The target was a DUF1795 domain-containing protein from Bacteroidota.

Target sequence: MMAQVKFTSPLGNFKATFPGTPEYSNSDVDISDGTTKLHMFLFTSDAGHVYLSACANYPDSYLSSESDRNTFLENAVEGFFGELAIAPGNRVNVKSGKYKGLEYRGQNETYSVIYRVYIAKNTVFQIGILSNGGYIDAKSAKAFFKSFKITI

Starting binder: MSSRLLAVFAFPVGPAKKDDDGNELIRVRVTVELTDDEIIITTRYTTRDKDGGITIRSERKTRPRRRRR

Predicted structure:
Amino acid sequence: MMAQVKFTSPLGNFKATFPGTPEYSNSDVDISDGTTKLHMFLFTSDAGHVYLSACANYPDSYLSSESDRNTFLENAVEGFFGELAIAPGNRVNVKSGKYKGLEYRGQNETYSVIYRVYIAKNTVFQIGILSNGGYIDAKSAKAFFKSFKITI
Amino acid sequence: MSSRLLAVFAFPVGPAKKDDDGNELIRVRVTVELTDDEIIITTRYTTRDKDGGITIRSERKTRPRRRRR
């Protein structure tokens, strides 16, 4: 294992320990009522596993009810797994401090994934590992996800 | 040239809302790919028109990548 990097989001909204320094990218994304900015933090290990986190802010009205929040979480999962053509496994409820989220795992002949999504206030966070066909090392995955903390 | 998928992001677009022409944005997908020298971010939007037709449009953004090796 090379280095472990304690990363603090420059947005001040999360911390996580990556196996190396993630690269930042962003994209403006249209939604029903204007645009939001998707902030992405990606690190690709020498084994080809991508450690990722991302966040985007939504209007408060999109996430005001628990039903709306649950729909957002499941739609994010459906989109992630659908784009990869992976049938998601069992849902696992997870938490980052007081913030609830969902975890799903899955694989196909091309990819293996461990994916989590959280909603904190008006921000949707995603964190995950995407591997090109190989098994994701359980110790490294556990350390990465345990290190993730929403700080807003 | 080959590219490597790094990430996919799919977020709900919000409550159903039709524009003045009856078009509704129903899906957004962002994919991030890596080539030797570039990060390629592709955003795909799916819209349903008033007659139920589906249109997909894409926006592509590329940027140089800083590599340590």

All structures and effects described here were computed, and none was confirmed by experiment.

The first mutant carried V8A, made in the starting binder, which served as the template (the best design so far). V8, in the binder's first strand, lay against the target's helical residues F80, E83 and L84. Compared with the template, predicted binding was equivalent. Alanine retained only the E83 contact, suggesting that valine's extra hydrophobic surface contributed little. The mutation was not kept.

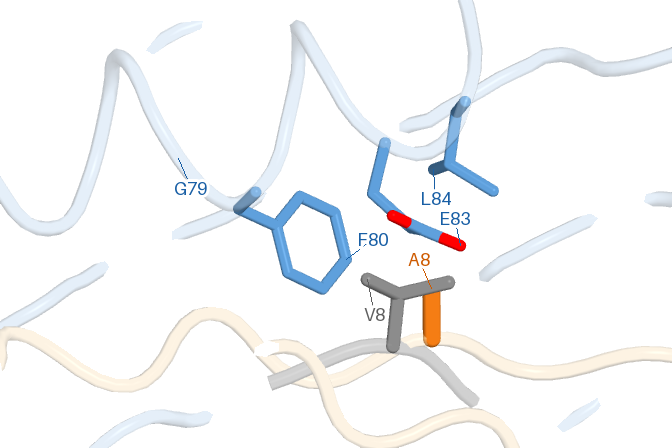
V8A beside target F80, E83 and L84, with the old side chain in gray, the new one in orange and target residues in blue. Each close-up shows one of several predicted models, with close polar atoms joined by dashes; the description keeps to bonds found in a majority of the models.

The binder was next changed by R4S, V8A and K61R. Its loop residue R4 and fourth-strand residue K61 had hydrogen-bonded to the backbones of target G48 and N26, respectively, and V8 had touched the target helix. There was no net effect on predicted binding. Both hydrogen bonds disappeared, while A8 touched target E83 and L84. Neither bond seemed essential, perhaps because water could replace it.

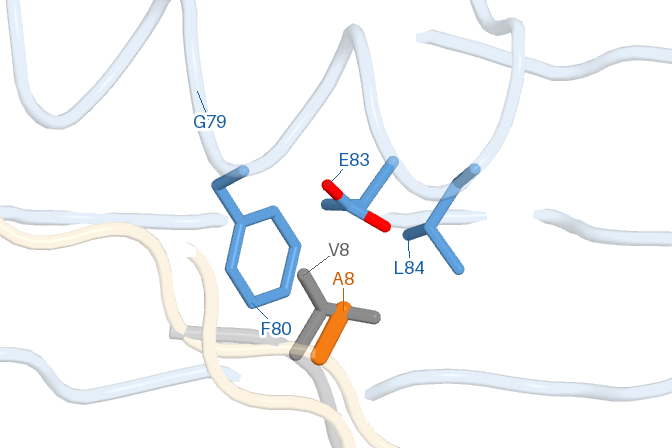
V8A near target G79, F80, E83 and L84.

R29F replaced a second-strand arginine that only grazed target G79 and E83. It had no effect on the modelled interaction. Phenylalanine rested against both residues, but binder T31 lost its contact with E83, so the ring may simply have traded one contact for another.

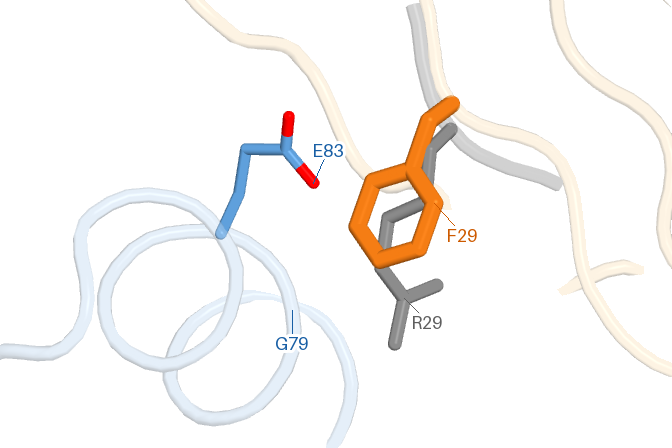
R29F with target G79 and E83.

Another mutant combined L5Y, A10Y and G14K. In the binder's first strand, L5 had touched target Y111 and L130, and A10 had touched G79; the loop residue G14 had skirted target S32 and Y62. The set matched the template in predicted binding. Y5 only brushed target V50, Y10 met N75 and K14 met Y62, while binder V13 lost its hydrogen bonds to target S32. Gains and losses may have cancelled.

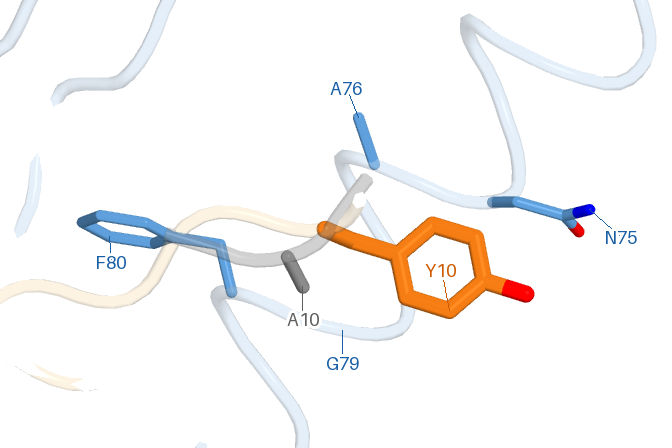
A10Y with target N75, A76, G79 and F80.

V8Y, R44H and R68L were introduced together. Binder V8 had faced target F80, E83 and L84, third-strand R44 had formed a salt bridge with E83, and R68 in the tail had grazed target F43. Predicted binding was equivalent to the template's. Y8 touched target E83, L84 and L130, L68 reached T21, and H44 had no lasting partner. The salt bridge was apparently dispensable, or its loss was offset by the new contacts.

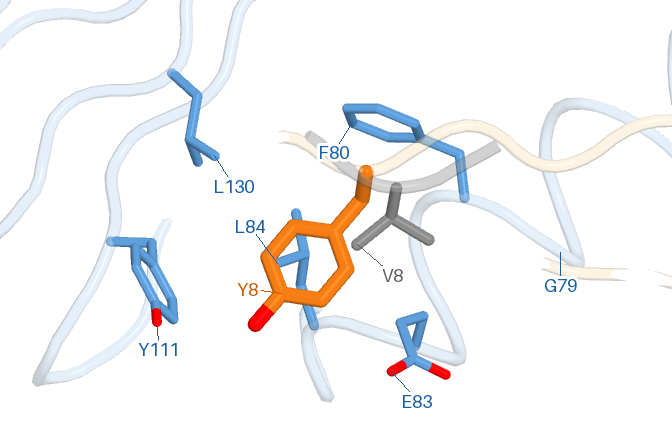
V8Y among target F80, E83, L84, Y111 and L130.

The binder was then altered by K17L, at a loop lysine that touched target S32 and paired with D33. No net change in predicted binding followed. The binder settled in a different position, with L17 against target I31, Y58, Y62 and F72. These nonpolar and aromatic neighbors suit leucine and plausibly compensated for the lost charge pair.

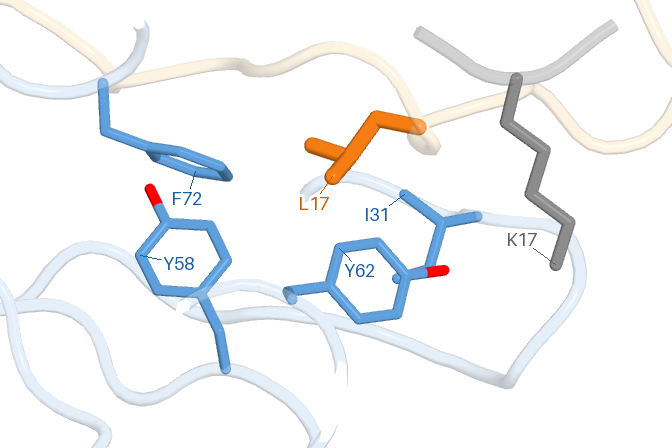
K17L with target I31, Y58, Y62 and F72, the old binder superimposed on the new pose.

L6F, V8I and A10L all fell in the first strand. Binder L6 had contacted target L42 and V50, V8 had contacted F80, E83 and L84, and A10 had contacted G79. The set had no computed effect on binding. F6 made only glancing contacts, I8 retained target L84, and L10 covered G79 and E83. Added bulk evidently did not ensure a closer fit.

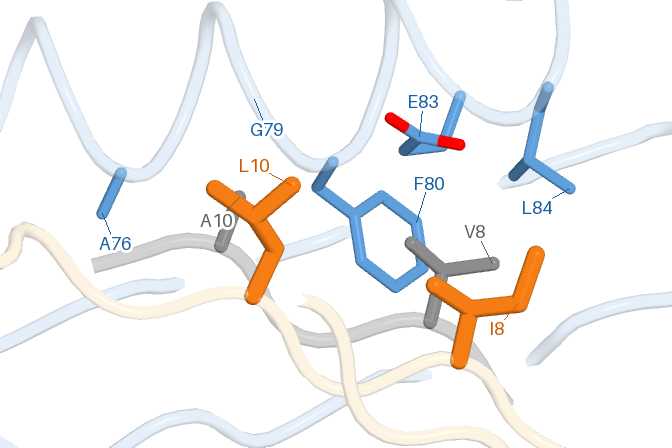
A10L and V8I along target A76, G79, F80, E83 and L84.

V32R replaced a second-strand valine that rested on target L42. The mutant was predicted to match the template. Arginine kept the L42 contact, probably through its aliphatic stem, and hydrogen-bonded to target S25. A polar partner for its charged end may explain why it was tolerated.

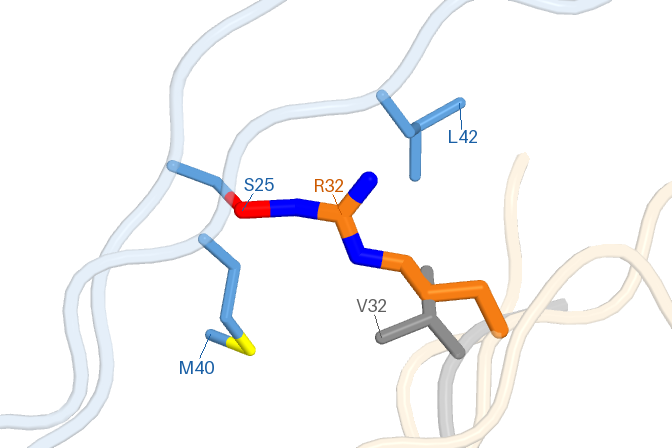
V32R with target S25, M40 and L42.

The next mutant carried P12Q, R29K and R66E. Binder P12, in the loop after the first strand, had touched target F72 and N75; R29 had lightly met G79 and E83, and R66 in the tail had lightly met E23. Against the template, modelled binding was equivalent. Q12 kept proline's partners, K29 formed a salt bridge with target E83, and E66 hydrogen-bonded to E23 through its backbone. The new polar contacts may have done little more than replace interactions with water.

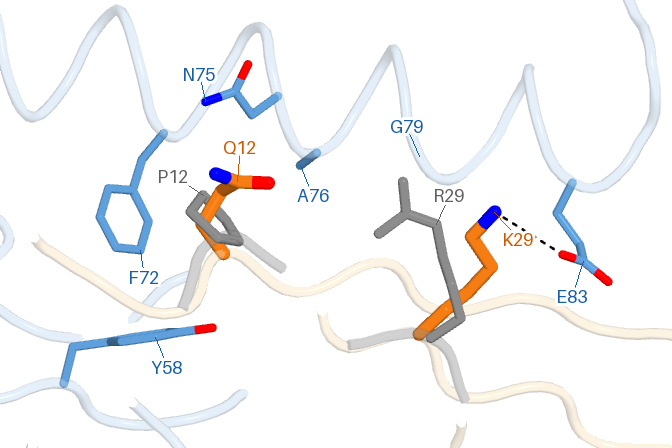
P12Q and R29K with target Y58, F72, N75, G79 and E83.

The binder was changed by V8S, A10L and P12M, at positions that had faced the target helix: V8 at F80, E83 and L84, A10 at G79, and P12 at F72 and N75. The net effect on predicted binding was nil. S8 made little contact, L10 touched target L38, A54 and Q126, and M12 touched V29 and Y58. Binder F9 and F11 had used much of this surface in the template, so the strand may have slipped into a comparable arrangement.

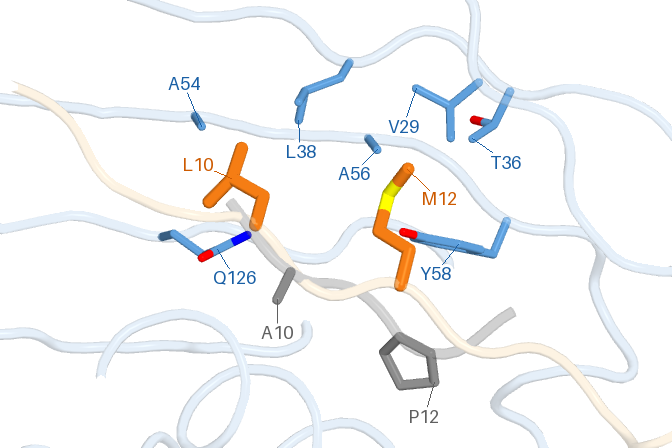
P12M and A10L with target V29, L38, A54, Y58 and Q126.

P12Y alone replaced the proline lying against target F72 and N75. It had no effect on the predicted interaction. Tyrosine contacted target T71 and F72, so the larger ring appeared to exchange one patch of helix for another.

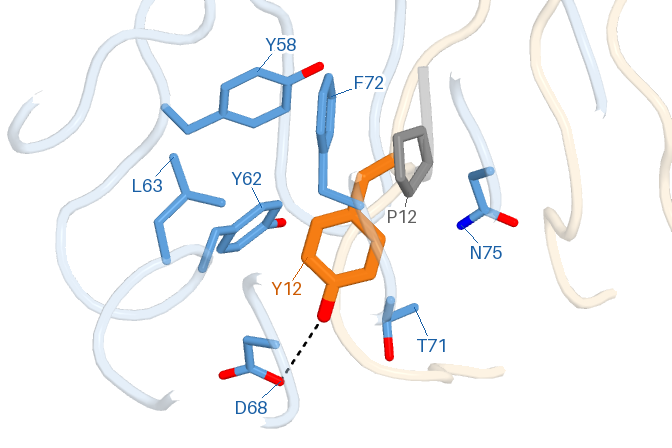
P12Y near target Y62, T71, F72 and N75.

L6I changed the branching of a first-strand side chain that touched target L42 and V50. It matched the template in computed binding. Isoleucine kept only V50, implying that the L42 contact from this position mattered little. The starting binder remained the template.

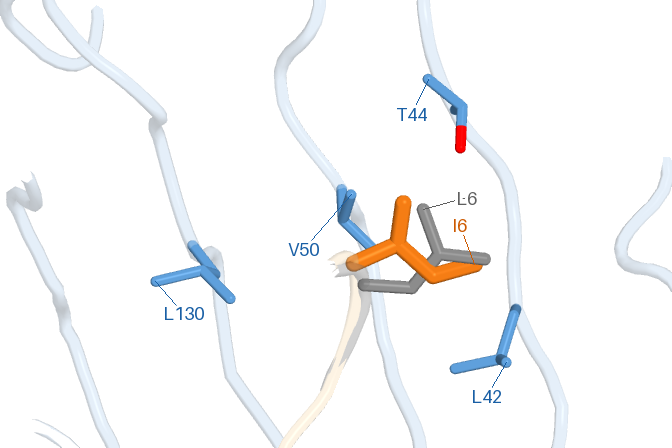
L6I with target L42, T44, V50 and L130.

V32K, I41H and Y45F were combined. Binder V32 had touched target L42. In the third strand, I41 had loosely approached target S25, N26, S27 and M40, and Y45 had lain against D30 and hydrogen-bonded to its backbone. Predicted binding was far weaker than the template's. K32 only skimmed target S25, H41 hydrogen-bonded to S27, and F45 no longer held on to the target. Removing the tyrosine hydroxyl may have released an anchor, and lysine may have suited the nonpolar L42 site less well than arginine had. No mutation was isolated as the cause, and the set was discarded.

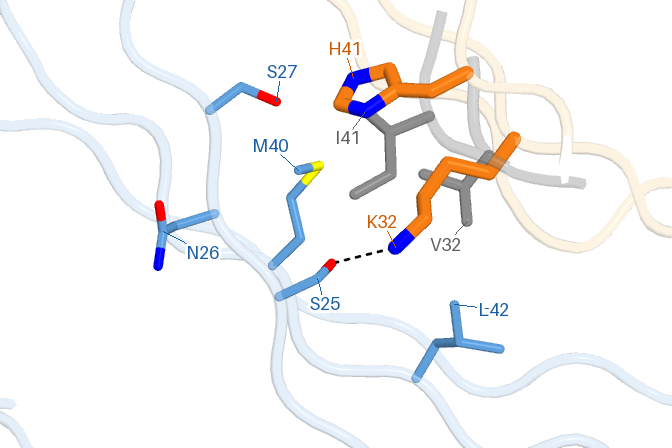
I41H and V32K with target S25, S27, M40 and L42.

The binder was next changed by A7L, V8A and P12Q. First-strand A7 had touched target L42, V8 had touched F80, E83 and L84, and P12 had touched F72 and N75. The result was enhanced predicted binding, and this mutant became the template. L7 reached the hydrophobic target residues L52, F80 and L130, while A8 touched F80 and E83. Q12 nestled among target Y58, Y62, L63 and F72, hydrogen-bonding through its backbone to Y58 and through its side chain to the backbone of Y62.

Leucine plausibly filled space that alanine could not, and glutamine supplied hydrogen-bond donors that proline lacks. However, V8A alone and P12Q in another combination had been neutral, and A7L was never tested alone, so the gain belonged to the set.

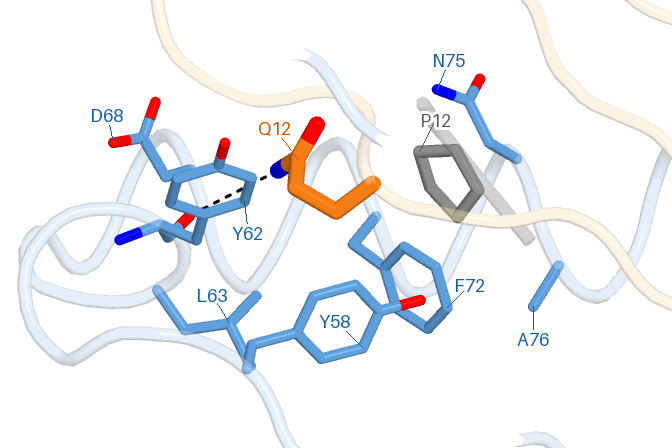
P12Q among target Y58, Y62, L63 and F72.

L6M was made in the new template, where binder L6 now lay against target L84. It had no effect on modelled binding and was not kept. Methionine preserved that contact, and its backbone hydrogen-bonded to target Y111. The two similarly sized nonpolar side chains appeared interchangeable here.

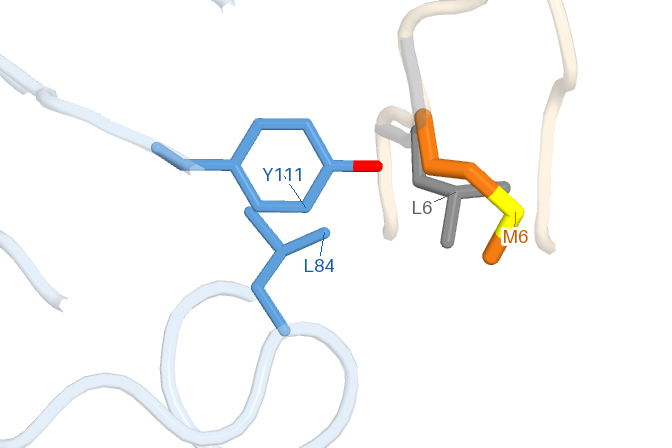
L6M with target L84 and Y111.

A further mutant carried L5I, L25Y and I39V. Binder L5 had contacted target V50, Y111, L130 and N132, second-strand L25 had rested on I31, and third-strand I39 had grazed E23, S25 and L42. The set underperformed the template in predicted binding and was dropped. The binder moved on the target: I5 lost its hold, Y25 touched target D30, I31 and S32, and V39 remained peripheral. Binder Q12 also lost its hydrogen bond to target Y58. Loosening at both ends of the first strand could explain the decline, although the mutations' separate roles were unresolved.

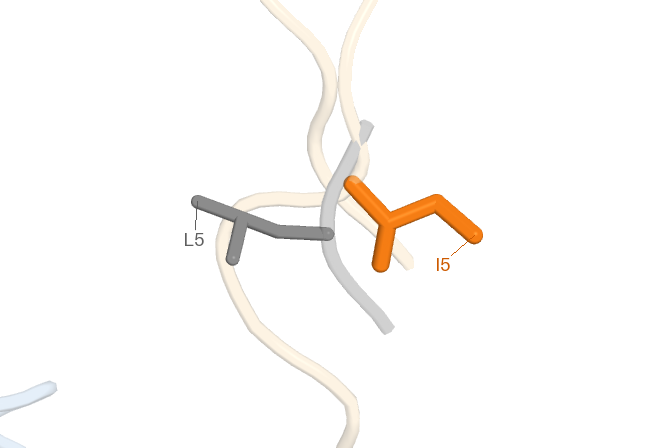
L5I, with the old binder superimposed on the new pose and no target residue near enough to be drawn.

L25K alone replaced the leucine resting on target I31. Relative to the template, predicted binding was weaker, and the mutation was rejected. Lysine made only faint contact with target D30, I31 and S32, and binder Q12 lost its hydrogen bond to Y58 and its close fit against Y58 and Y62. A compact nonpolar residue against I31 may help seat the neighboring loop, a role for which a flexible, charged side chain is poorly suited.

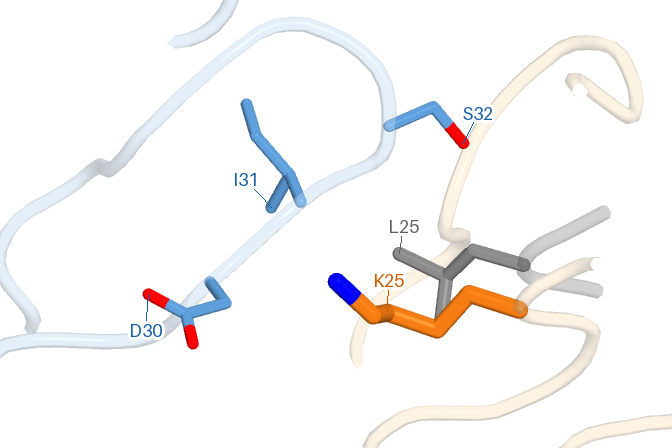
L25K with target D30, I31 and S32.

The binder was changed by L5Y alone, at the first-strand leucine touching target V50, Y111, L130 and N132. Predicted binding was enhanced, and the mutation was kept. Tyrosine retained target V50, L130 and N132, added T44 and G48, and hydrogen-bonded to the G48 backbone. Its ring probably covered the nonpolar surface while its hydroxyl reached a polar rim. The same mutation had made little contact in the starting binder alongside A10Y and G14K, so its benefit likely depended on how the strand was seated.

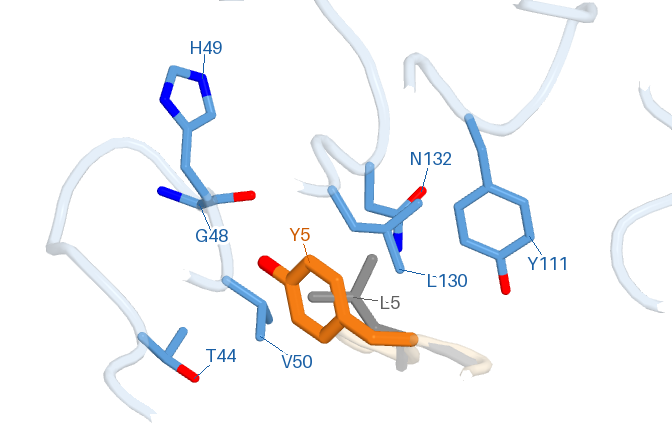
L5Y with target T44, G48, V50, L130 and N132.

This last mutant was the best design overall, differing from the start by L5Y, A7L, V8A and P12Q. Its predicted binding was far stronger than the starting binder's, and its interface was modelled with confidence.

Final binder: MSSRYLLAFAFQVGPAKKDDDGNELIRVRVTVELTDDEIIITTRYTTRDKDGGITIRSERKTRPRRRRR

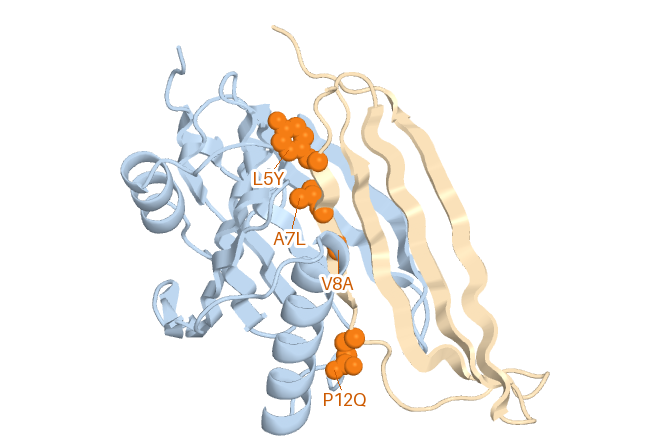
The final complex, with the target in pale blue, the binder in pale orange and the side chains that differ from the start as orange spheres.

Overall, the predictions favored a binder strand that laid nonpolar side chains between the target's sheet and helix. Binder L7 met target L52 and F80, F9 covered L38, M40, L52, A54 and Q126, and F11 covered V29, T36 and L38, although neither phenylalanine was ever mutated. At one end, they favored tyrosine at binder position 5, with its ring on target V50 and L130 and a hydrogen bond to G48. At the other, they favored glutamine at position 12 beside target Y58 and Y62, in combination with L7 and A8. The adjacent binder V13 added backbone hydrogen bonds to target S32.

The predictions also favored keeping leucine at binder position 25 against target I31 and, less certainly, Y45 against target D30. Binder positions 6, 8, 10 and 29 tolerated varied side chains, and neither extra bulk there nor a new salt bridge to target E83 came with a computed gain. The changes to avoid were lysine at position 25 and the combinations V32K, I41H, Y45F and L5I, L25Y, I39V, each of which lost contacts from the template and weakened predicted binding.